# Minibinder Design Against a Bacterial Four-Helix Bundle Protein

The target was a bacterial four-helix bundle protein, or possibly one domain of it.

Target sequence: MQKFDLEDRTTEFAKRVIRLCKAVPKNSMNNRLIGQVVGSAGSVGANYREANDSLGKKDFVHRLKISRKESKEAIHWLELIAEANPELKTRMNDLFNEAKELRNILSAIIKKVEK

Starting minibinder: ESEEEAFKRFIEAQLEMLRRLYRAIRKMLVRDPNLFSDETLEELWRLLEEFEDLVKELVKSGNGGDEELRRRIIEIAVKIRRILYAVVSEAERQ

The predicted pose of the binder on its target:
């Protein structure tokens, strides 16, 4: 699979989360979970794009850490959606793995830039 | 073109160059964080900071600014680009 630009890749991740959320049954519990995961997934790319607009090492690292935090939150909400909707669990595997990969990519960049 | 307009255009060009250099380094880091040795990356950050500081100093001095500052700014940008080219060239030979 050919590697995308990370801006594009984080946007695609958020789109995949939105498509998953369209398949989640609508009830009060799921509606809360959907709101949380859409917010977190969108924020990964938004903060990464802010990091790319930064000047200097310090602001870049700060924004990357926020993006990584949002990826960790997205993982959490995906786990809760899977618990609440076990019939979706298999469908969510690739998306869950992508969220973890984004977290790991951001962590590797942060570690390299910080020292 | 007036001297004031030429000076302003020069400053804007240097700020745009700074943004492009940061973006290039970030794209390379995303592709492979290990593309840069720690020493090379540290040197690049230092050079970029010096570049920015010299541009700020030139703005403060105004249109009658030191020709030496303009030369140093250009030389640092060239040095950063040479380092990036060397990194890409070494990776392509692997």
């Amino acid at each position: 699979m050919q590697k995308f630009d990370l801006e594009d890749r984080t946007t695609e991740f958020a789109k995949r989360v939105i498509r998953l959320c369209k398949a989640v049954p609508k009830n009060s519990m799921n509606n809360r979970l959907i709101g949380q995961v859409v917010g977190s997934a969108g924020s990964v790319g938004a903060n990464y794009r802010e990091a790319n607009d930064s000047l200097g090492k310090k602001d870049f690292v700060h924004r990357l850490k926020i993006s990584r935090k949002e990826s960790k939150e997205a993982i959490h909400w995906l786990e809760l959606i899977a618990e609440a909707n076990p019939e979706l669990k298999t469908r969510m595997n690739d998306l869950f793995n992508e969220a973890k990969e984004l977290r790991n990519i951001l962590s590797a960049i942060i570690k390299k830039v910080e020292k | 073109e007036s001297e004031e307009e030429a000076f302003k255009r020069f400053i804007e060009a240097q700020l745009e160059m700074l943004r492009r250099l940061y973006r290039a380094i970030r794209k390379m880091l995303v592709r492979d964080p290990n593309l840069f040795s720690d020493e090379t990356l540290e040197e690049l950050w230092r050079l970029l900071e010096e570049f920015e500081d010299l541009v700020k100093e030139l703005v403060k001095s105004g249109n009658g600014g030191d020709e030496e500052l303009r030369r140093r700014i250009i030389e640092i940008a060239v040095k950063i680009r040479r380092i990036l080219y060397a990194v890409v060239s070494e990776a392509e030979r692997q």

All structures and binding outcomes described here were estimated by computation, and none was measured.

## 1. E52I

The binder change E52I ranked worse than the starting design, which remained the incumbent. Position 52, in the second helix, only grazed target L55, whether it held glutamate or isoleucine. The change thus traded a charge for a hydrophobic branch without adding real packing, though the contacts did not explain the loss.

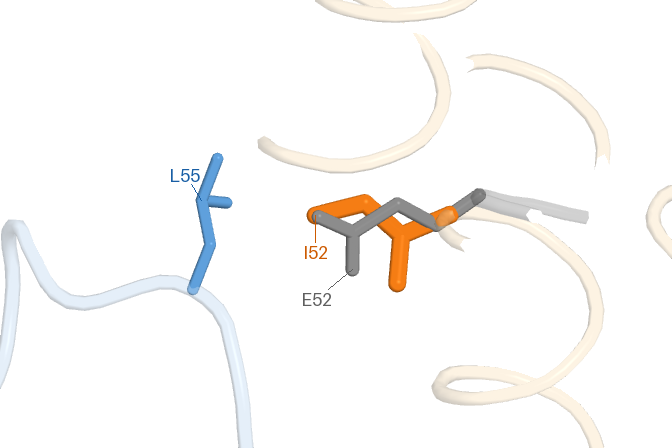
E52I beside target L55, with the old side chain in gray, the new one in orange and the target in blue. Throughout, dashed lines are the polar contacts of just the one model drawn; the description keeps to bonds found in a majority of the models.

## 2. P33S

P33S brought a large predicted loss. Binder P33, in the loop between the first two helices, had packed against target K112, whereas the serine mutant could not be placed reliably on the target. Proline both restricts the backbone and offers a nonpolar ring, and either property may have been missed.

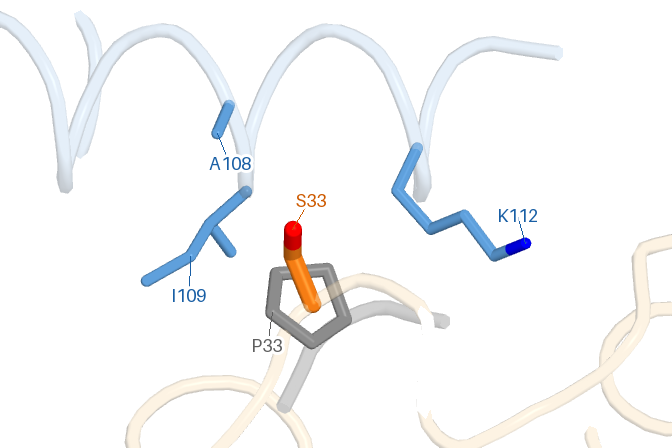
P33S with target A108, I109 and K112.

## 3. D38A

Predicted binding was sharply reduced by D38A. In the binder's second helix, D38 had formed a salt bridge with target K112. Alanine cannot pair with a charge, and the mutant's position on the target became uncertain, suggesting that this bridge helped anchor the complex.

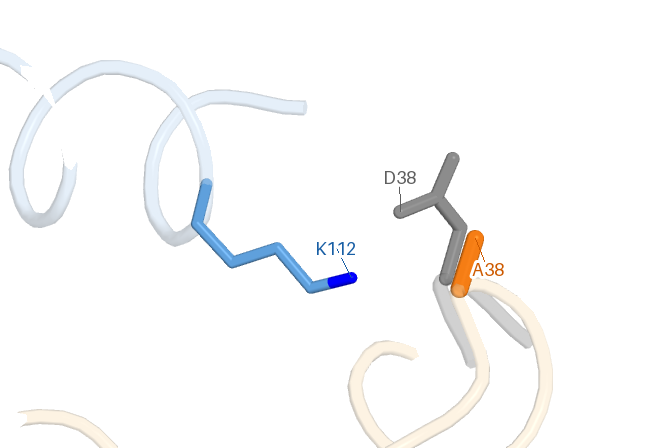
D38A with target K112.

## 4. F36L

The F36L mutant ranked worse. Binder F36, another loop residue, had hydrogen-bonded to target K112 through its backbone, and with leucine no dependable arrangement emerged. Since leucine has the same backbone atoms, the effect was probably indirect: the aromatic ring may have held the loop in shape.

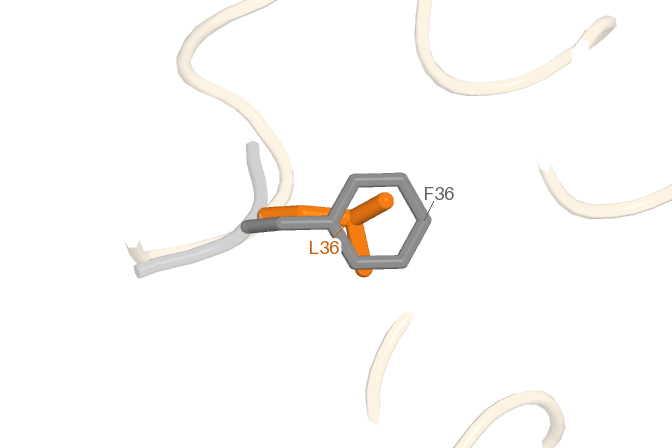
F36L, with no target residue near enough to be drawn.

## 5. R26T and S37Y

Together, R26T and S37Y gave a predicted loss. From the binder's first helix, R26 had hydrogen-bonded to the backbone of target N52 and S54 and packed against N52 and F60. Binder S37, in the loop, had only brushed target K112. The mutant's docking was uncertain. Threonine lacks arginine's reach and tyrosine might crowd the loop, but their effects could not be separated.

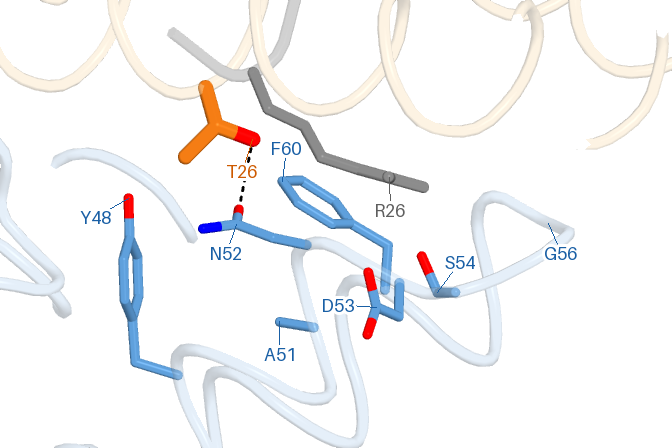
R26T with nearby target residues, including N52, S54 and F60.

## 6. R26E

R26E on its own ranked far worse, and no trustworthy complex was predicted. Glutamate is shorter than arginine and cannot donate hydrogen bonds to backbone carbonyls such as those of target N52 and S54. Its negative charge may also have been unwelcome near target D53.

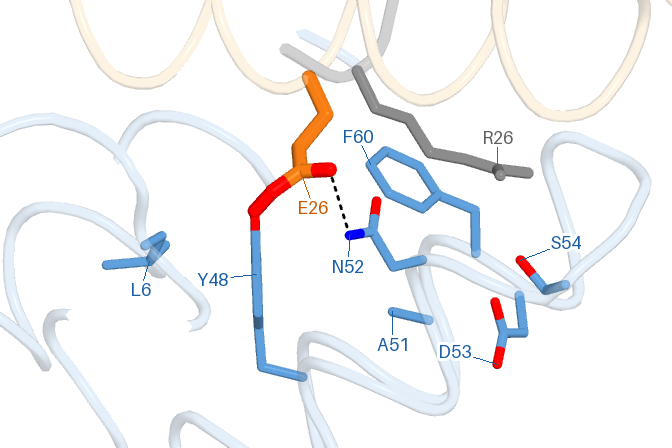
R26E with nearby target residues, including N52, D53, S54 and F60.

## 7. Y22I

With Y22I, predicted binding was reduced. Binder Y22, in the first helix, had lain against L55 and G56 in a target loop, and isoleucine kept only the L55 contact. Elsewhere, binder R26 gained a hydrogen bond to the backbone of target A51, while binder L41 and W45 picked up target V113 and F60, respectively. These additions did not compensate, perhaps because a flat ring covers a glycine better than a branched chain can.

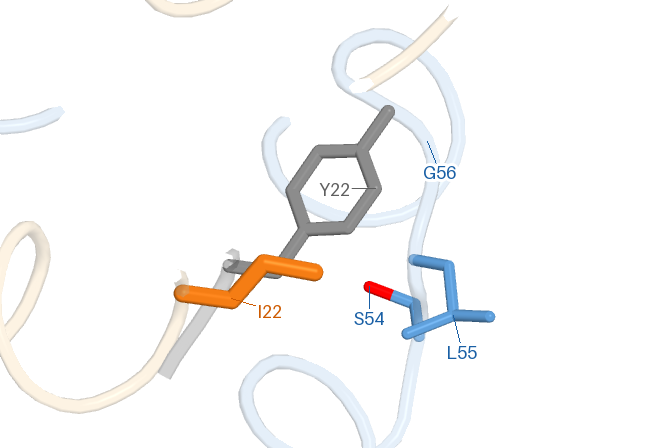
Y22I with target S54, L55 and G56.

## 8. Y22V

A large predicted loss followed Y22V. The tyrosine's packing on target L55 and G56 gave way to a complex that could not be modelled with confidence. Valine is smaller still than isoleucine, so the trend suggested that binder position 22 needed enough size to reach across this loop.

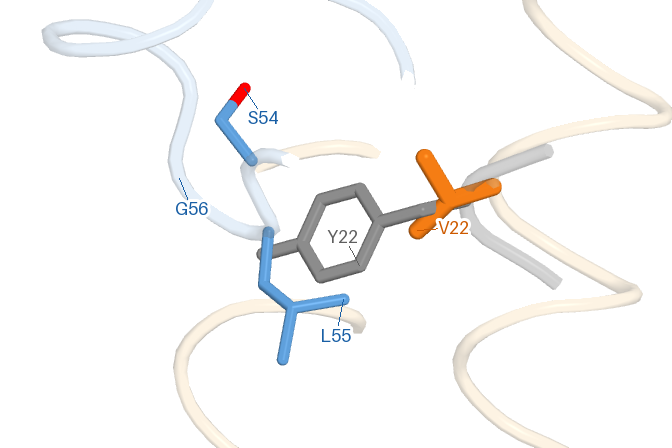
Y22V with target S54, L55 and G56.

## 9. R26D and L29K

The mutant combining R26D and L29K ranked far worse. It had no well-defined placement. Aspartate put a short, acidic group where arginine had bonded to the target backbone. Lysine put a charge at binder position 29, in the first helix, where leucine had lightly touched the largely nonpolar patch of target F60, I109, K112 and V113. Either could have been responsible.

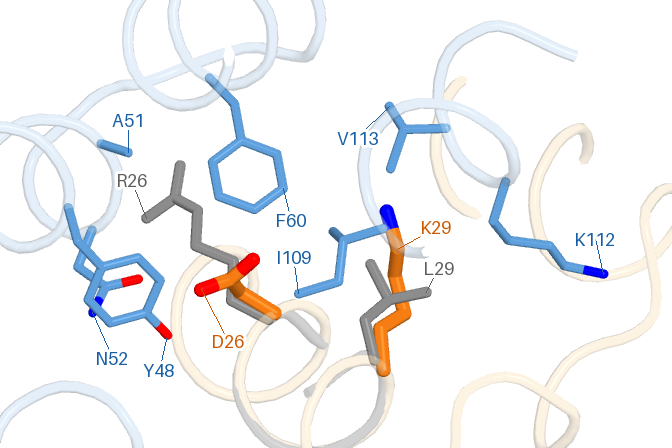
R26D and L29K laid onto the incumbent's pose, with target residues including N52, F60, I109 and V113.

## 10. W45F and E52I

Pairing W45F with E52I gave a predicted gain, and this mutant became the incumbent. In the binder's second helix, F45 packed against target K57 and V113 as tryptophan had, and I52 still only skimmed target L55. Binder L29 now packed on target I109, and binder L41 on target V113.

Because E52I alone had ranked worse, the gain pointed to W45F, either by itself or in combination with I52. The smaller ring may have let its neighbors settle closer to the target. Both changes were carried forward.

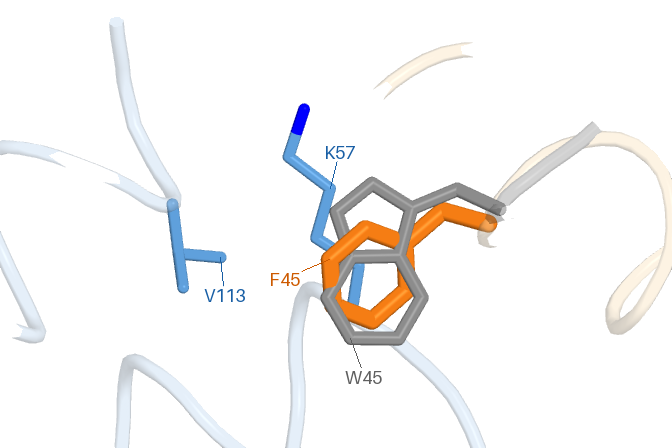
W45F with target K57 and V113.

## 11. V87A

V87A reduced predicted binding severely. Binder V87, in the third helix, had made no consistent contact with the target, yet the mutant could not be docked with any certainty. Interface contacts offered no explanation. The valine may have supported the packing of the binder's own helices.

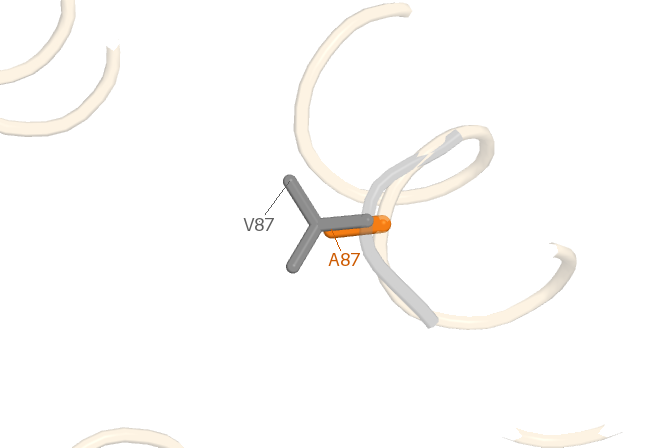
V87A, with no target residue within drawing range.

## 12. R23K

Predicted binding was essentially unchanged by R23K, so the incumbent kept its arginine. Neither side chain at this position in the binder's first helix made lasting contact with the target. Exchanging one long, positive residue for another presumably disturbed little.

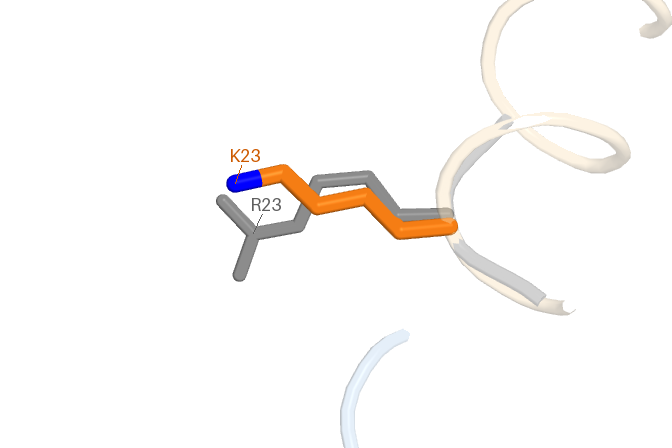
R23K, with no target residue close enough to appear.

## 13. L48A

The L48A mutant suffered a large predicted loss. Binder L48, in the second helix, had no persistent target contact, but with alanine the complex became poorly defined. As with V87A, the cause may have lain within the binder, where trimming a hydrophobic side chain could loosen the fold that presents the interface.

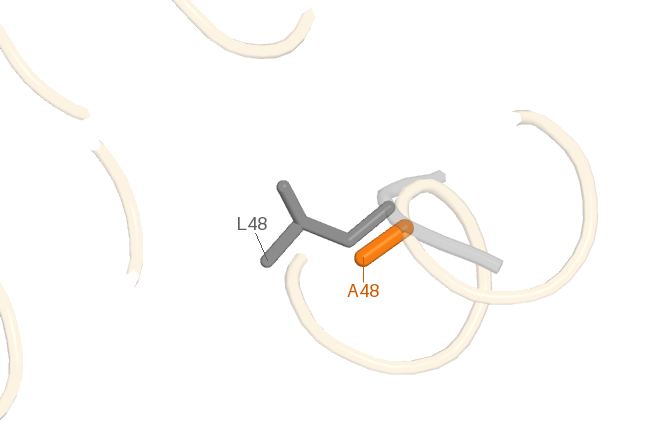
L48A, with no target residue nearby to draw.

## 14. V30A

V30A ranked better and joined the incumbent. Alanine, in the binder's first helix, packed against target L6 just as valine had, while binder R26 lost a hydrogen bond to target S54. The contacts did not account for the gain. Alanine favors helices more than valine does, and its smaller size may also have eased a tight fit.

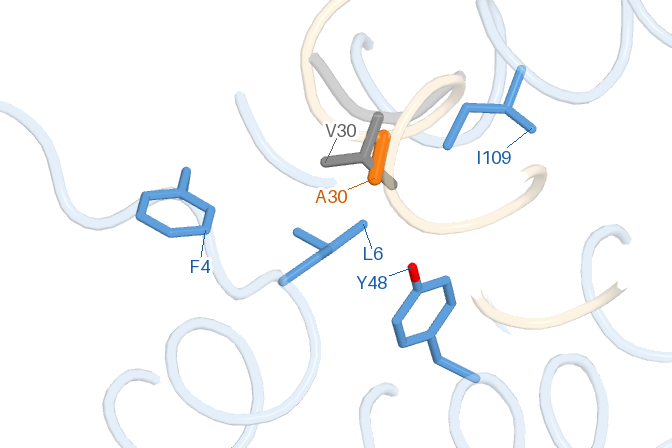
V30A with target F4, L6, Y48 and I109.

## 15. P33G

Predicted binding fell steeply with P33G. In the incumbent, binder P33 packed against target A108 and K112, whereas glycine made only a glancing contact with K112. Like serine before it, glycine removed the ring and allowed the backbone more freedom, which supported the idea that this loop needed proline's shape or stiffness.

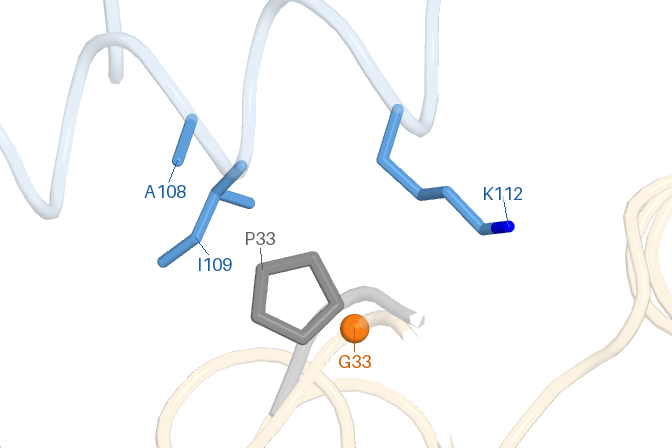
P33G with target A108, I109 and K112.

## 16. Y22H and P33L

Y22H together with P33L ranked far worse. Histidine kept the tyrosine's packing on target L55 and its hydrogen bond to the G56 backbone, but no longer packed on G56. Leucine retained proline's contacts with target A108 and K112 and added I109. Binder R26 also regained its hydrogen bond to target S54, and binder K27 formed a salt bridge with target D5.

Added contacts therefore did not guarantee a better rank. The smaller ring at 22 or a looser loop at 33 might have outweighed them, but neither change was tested alone.

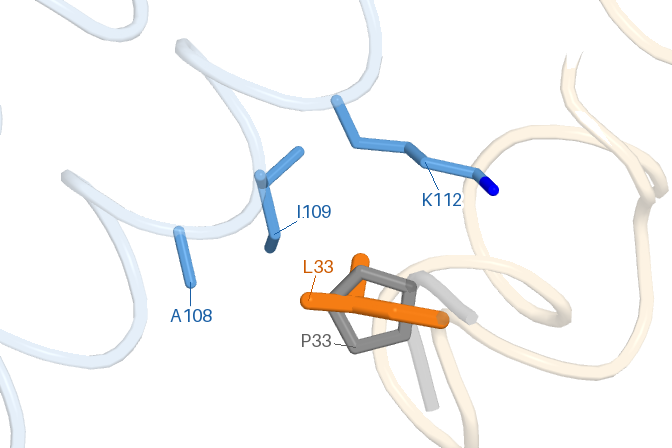
P33L with target A108, I109 and K112.

## 17. Y22W and L41R

A large predicted loss came with Y22W and L41R, which left the binder without a reliable placement. Tryptophan enlarged the ring that had rested on target L55 and G56. Arginine replaced a leucine in the second helix that had packed on target K112 and V113, bringing a positive charge close to target K112 and K115. Crowding and repulsion were both plausible, and the pair could not distinguish them.

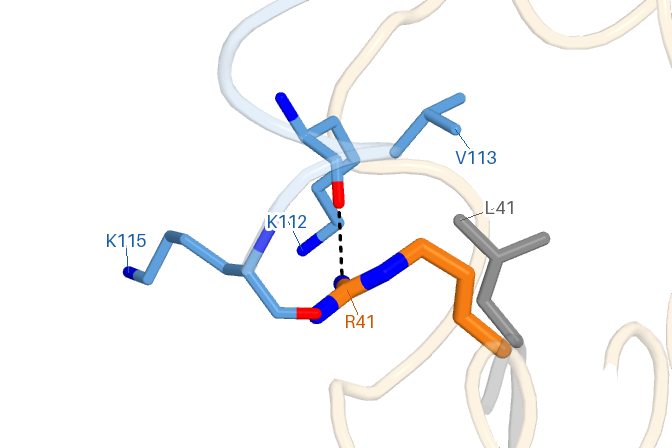
L41R with target K112, V113 and K115.

## 18. R26S and L29Y

The mutant carrying R26S and L29Y ranked far worse. How it would sit on the target was unclear. In the incumbent, binder R26 hydrogen-bonded to the backbone of target A51, N52, S54 and G56 and packed on N52 and F60, a span that serine could hardly cover. Tyrosine might also have been too bulky where binder L29 had lightly met target F60, I109, K112 and V113. Neither change could be singled out.

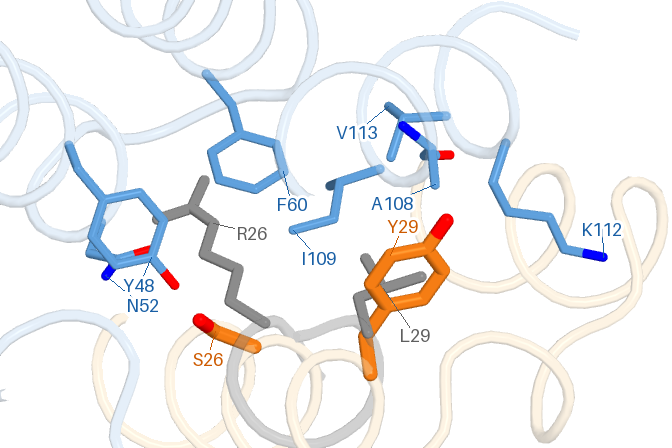
R26S and L29Y laid onto the incumbent's pose, with target residues including N52, F60, I109 and V113.

## 19. R26Y

R26Y produced a large predicted gain and became the incumbent. Tyrosine kept arginine's packing on target N52 and F60. It gave up the backbone hydrogen bonds to A51, N52 and G56, but bonded to both the backbone and the side chain of S54. Binder L29 now packed on target F60, while binder Y22 lost its hydrogen bond to the target G56 backbone.

Positive charge was thus dispensable here. Arginine and tyrosine share long reach, a flat group and a hydrogen-bond donor, a combination missing from threonine, glutamate, aspartate and serine. The stiffer aromatic ring may have filled the site better.

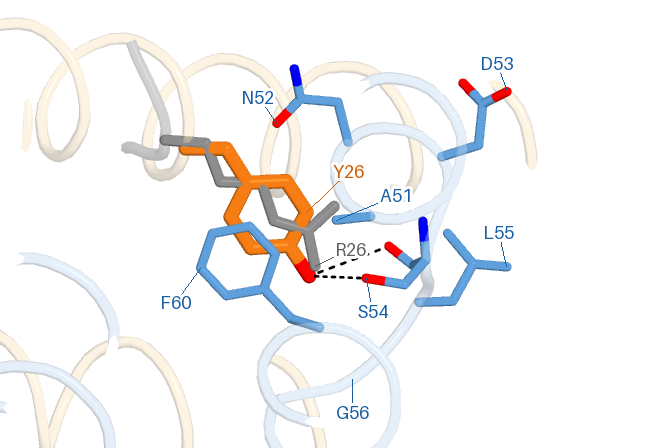
R26Y with surrounding target residues, including N52, S54 and F60.

## What the predictions favored

The best design carried R26Y, V30A, W45F and E52I. It ranked far better than the start, and its interface was predicted with confidence.

Final sequence: ESEEEAFKRFIEAQLEMLRRLYRAIYKMLARDPNLFSDETLEELFRLLEEFIDLVKELVKSGNGGDEELRRRIIEIAVKIRRILYAVVSEAERQ

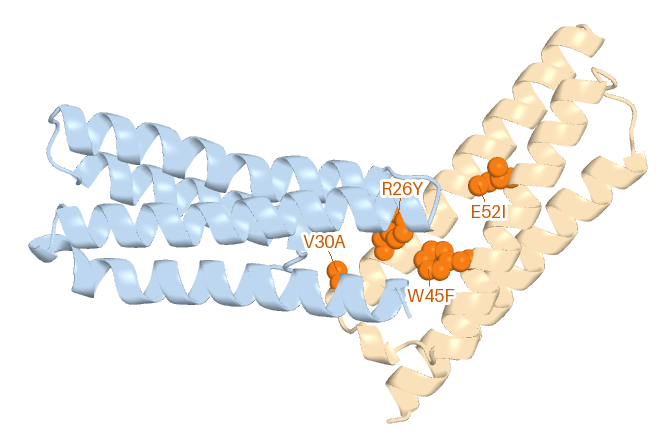
The final complex, with the target in pale blue, the binder in pale orange and the side chains that differ from the start as orange spheres.

Around target N52 through G56 and the nearby F60, the predictions favored large, flat side chains from the binder's first helix. Tyrosine was best at 26, where it combined packing with hydrogen bonds to target S54, and at 22, where it covered target L55 and G56. Binder L18 and R19 also packed on L55. Binder R23 formed salt bridges with target E7 and D53 in the final model, although its contribution there was untested.

Around target K112, they favored an intact binder loop, with proline at 33 and phenylalanine at 36, followed by an acidic D38 that paired with target K112 and K115. Target V113 was met by nonpolar side chains at binder 29, 41 and 45. Smaller was sometimes better: alanine was preferred to valine at 30, against target L6, and phenylalanine to tryptophan at 45, at least alongside I52.

The predictions argued against short or acidic residues at binder 26, small branched ones at 22, replacing P33 and removing the charge at 38. Positive charges at 29 and 41 were also suspect, though tested only in pairs. They also favored keeping the hydrophobic bulk of binder L48 and V87, even though neither made steady contact with the target.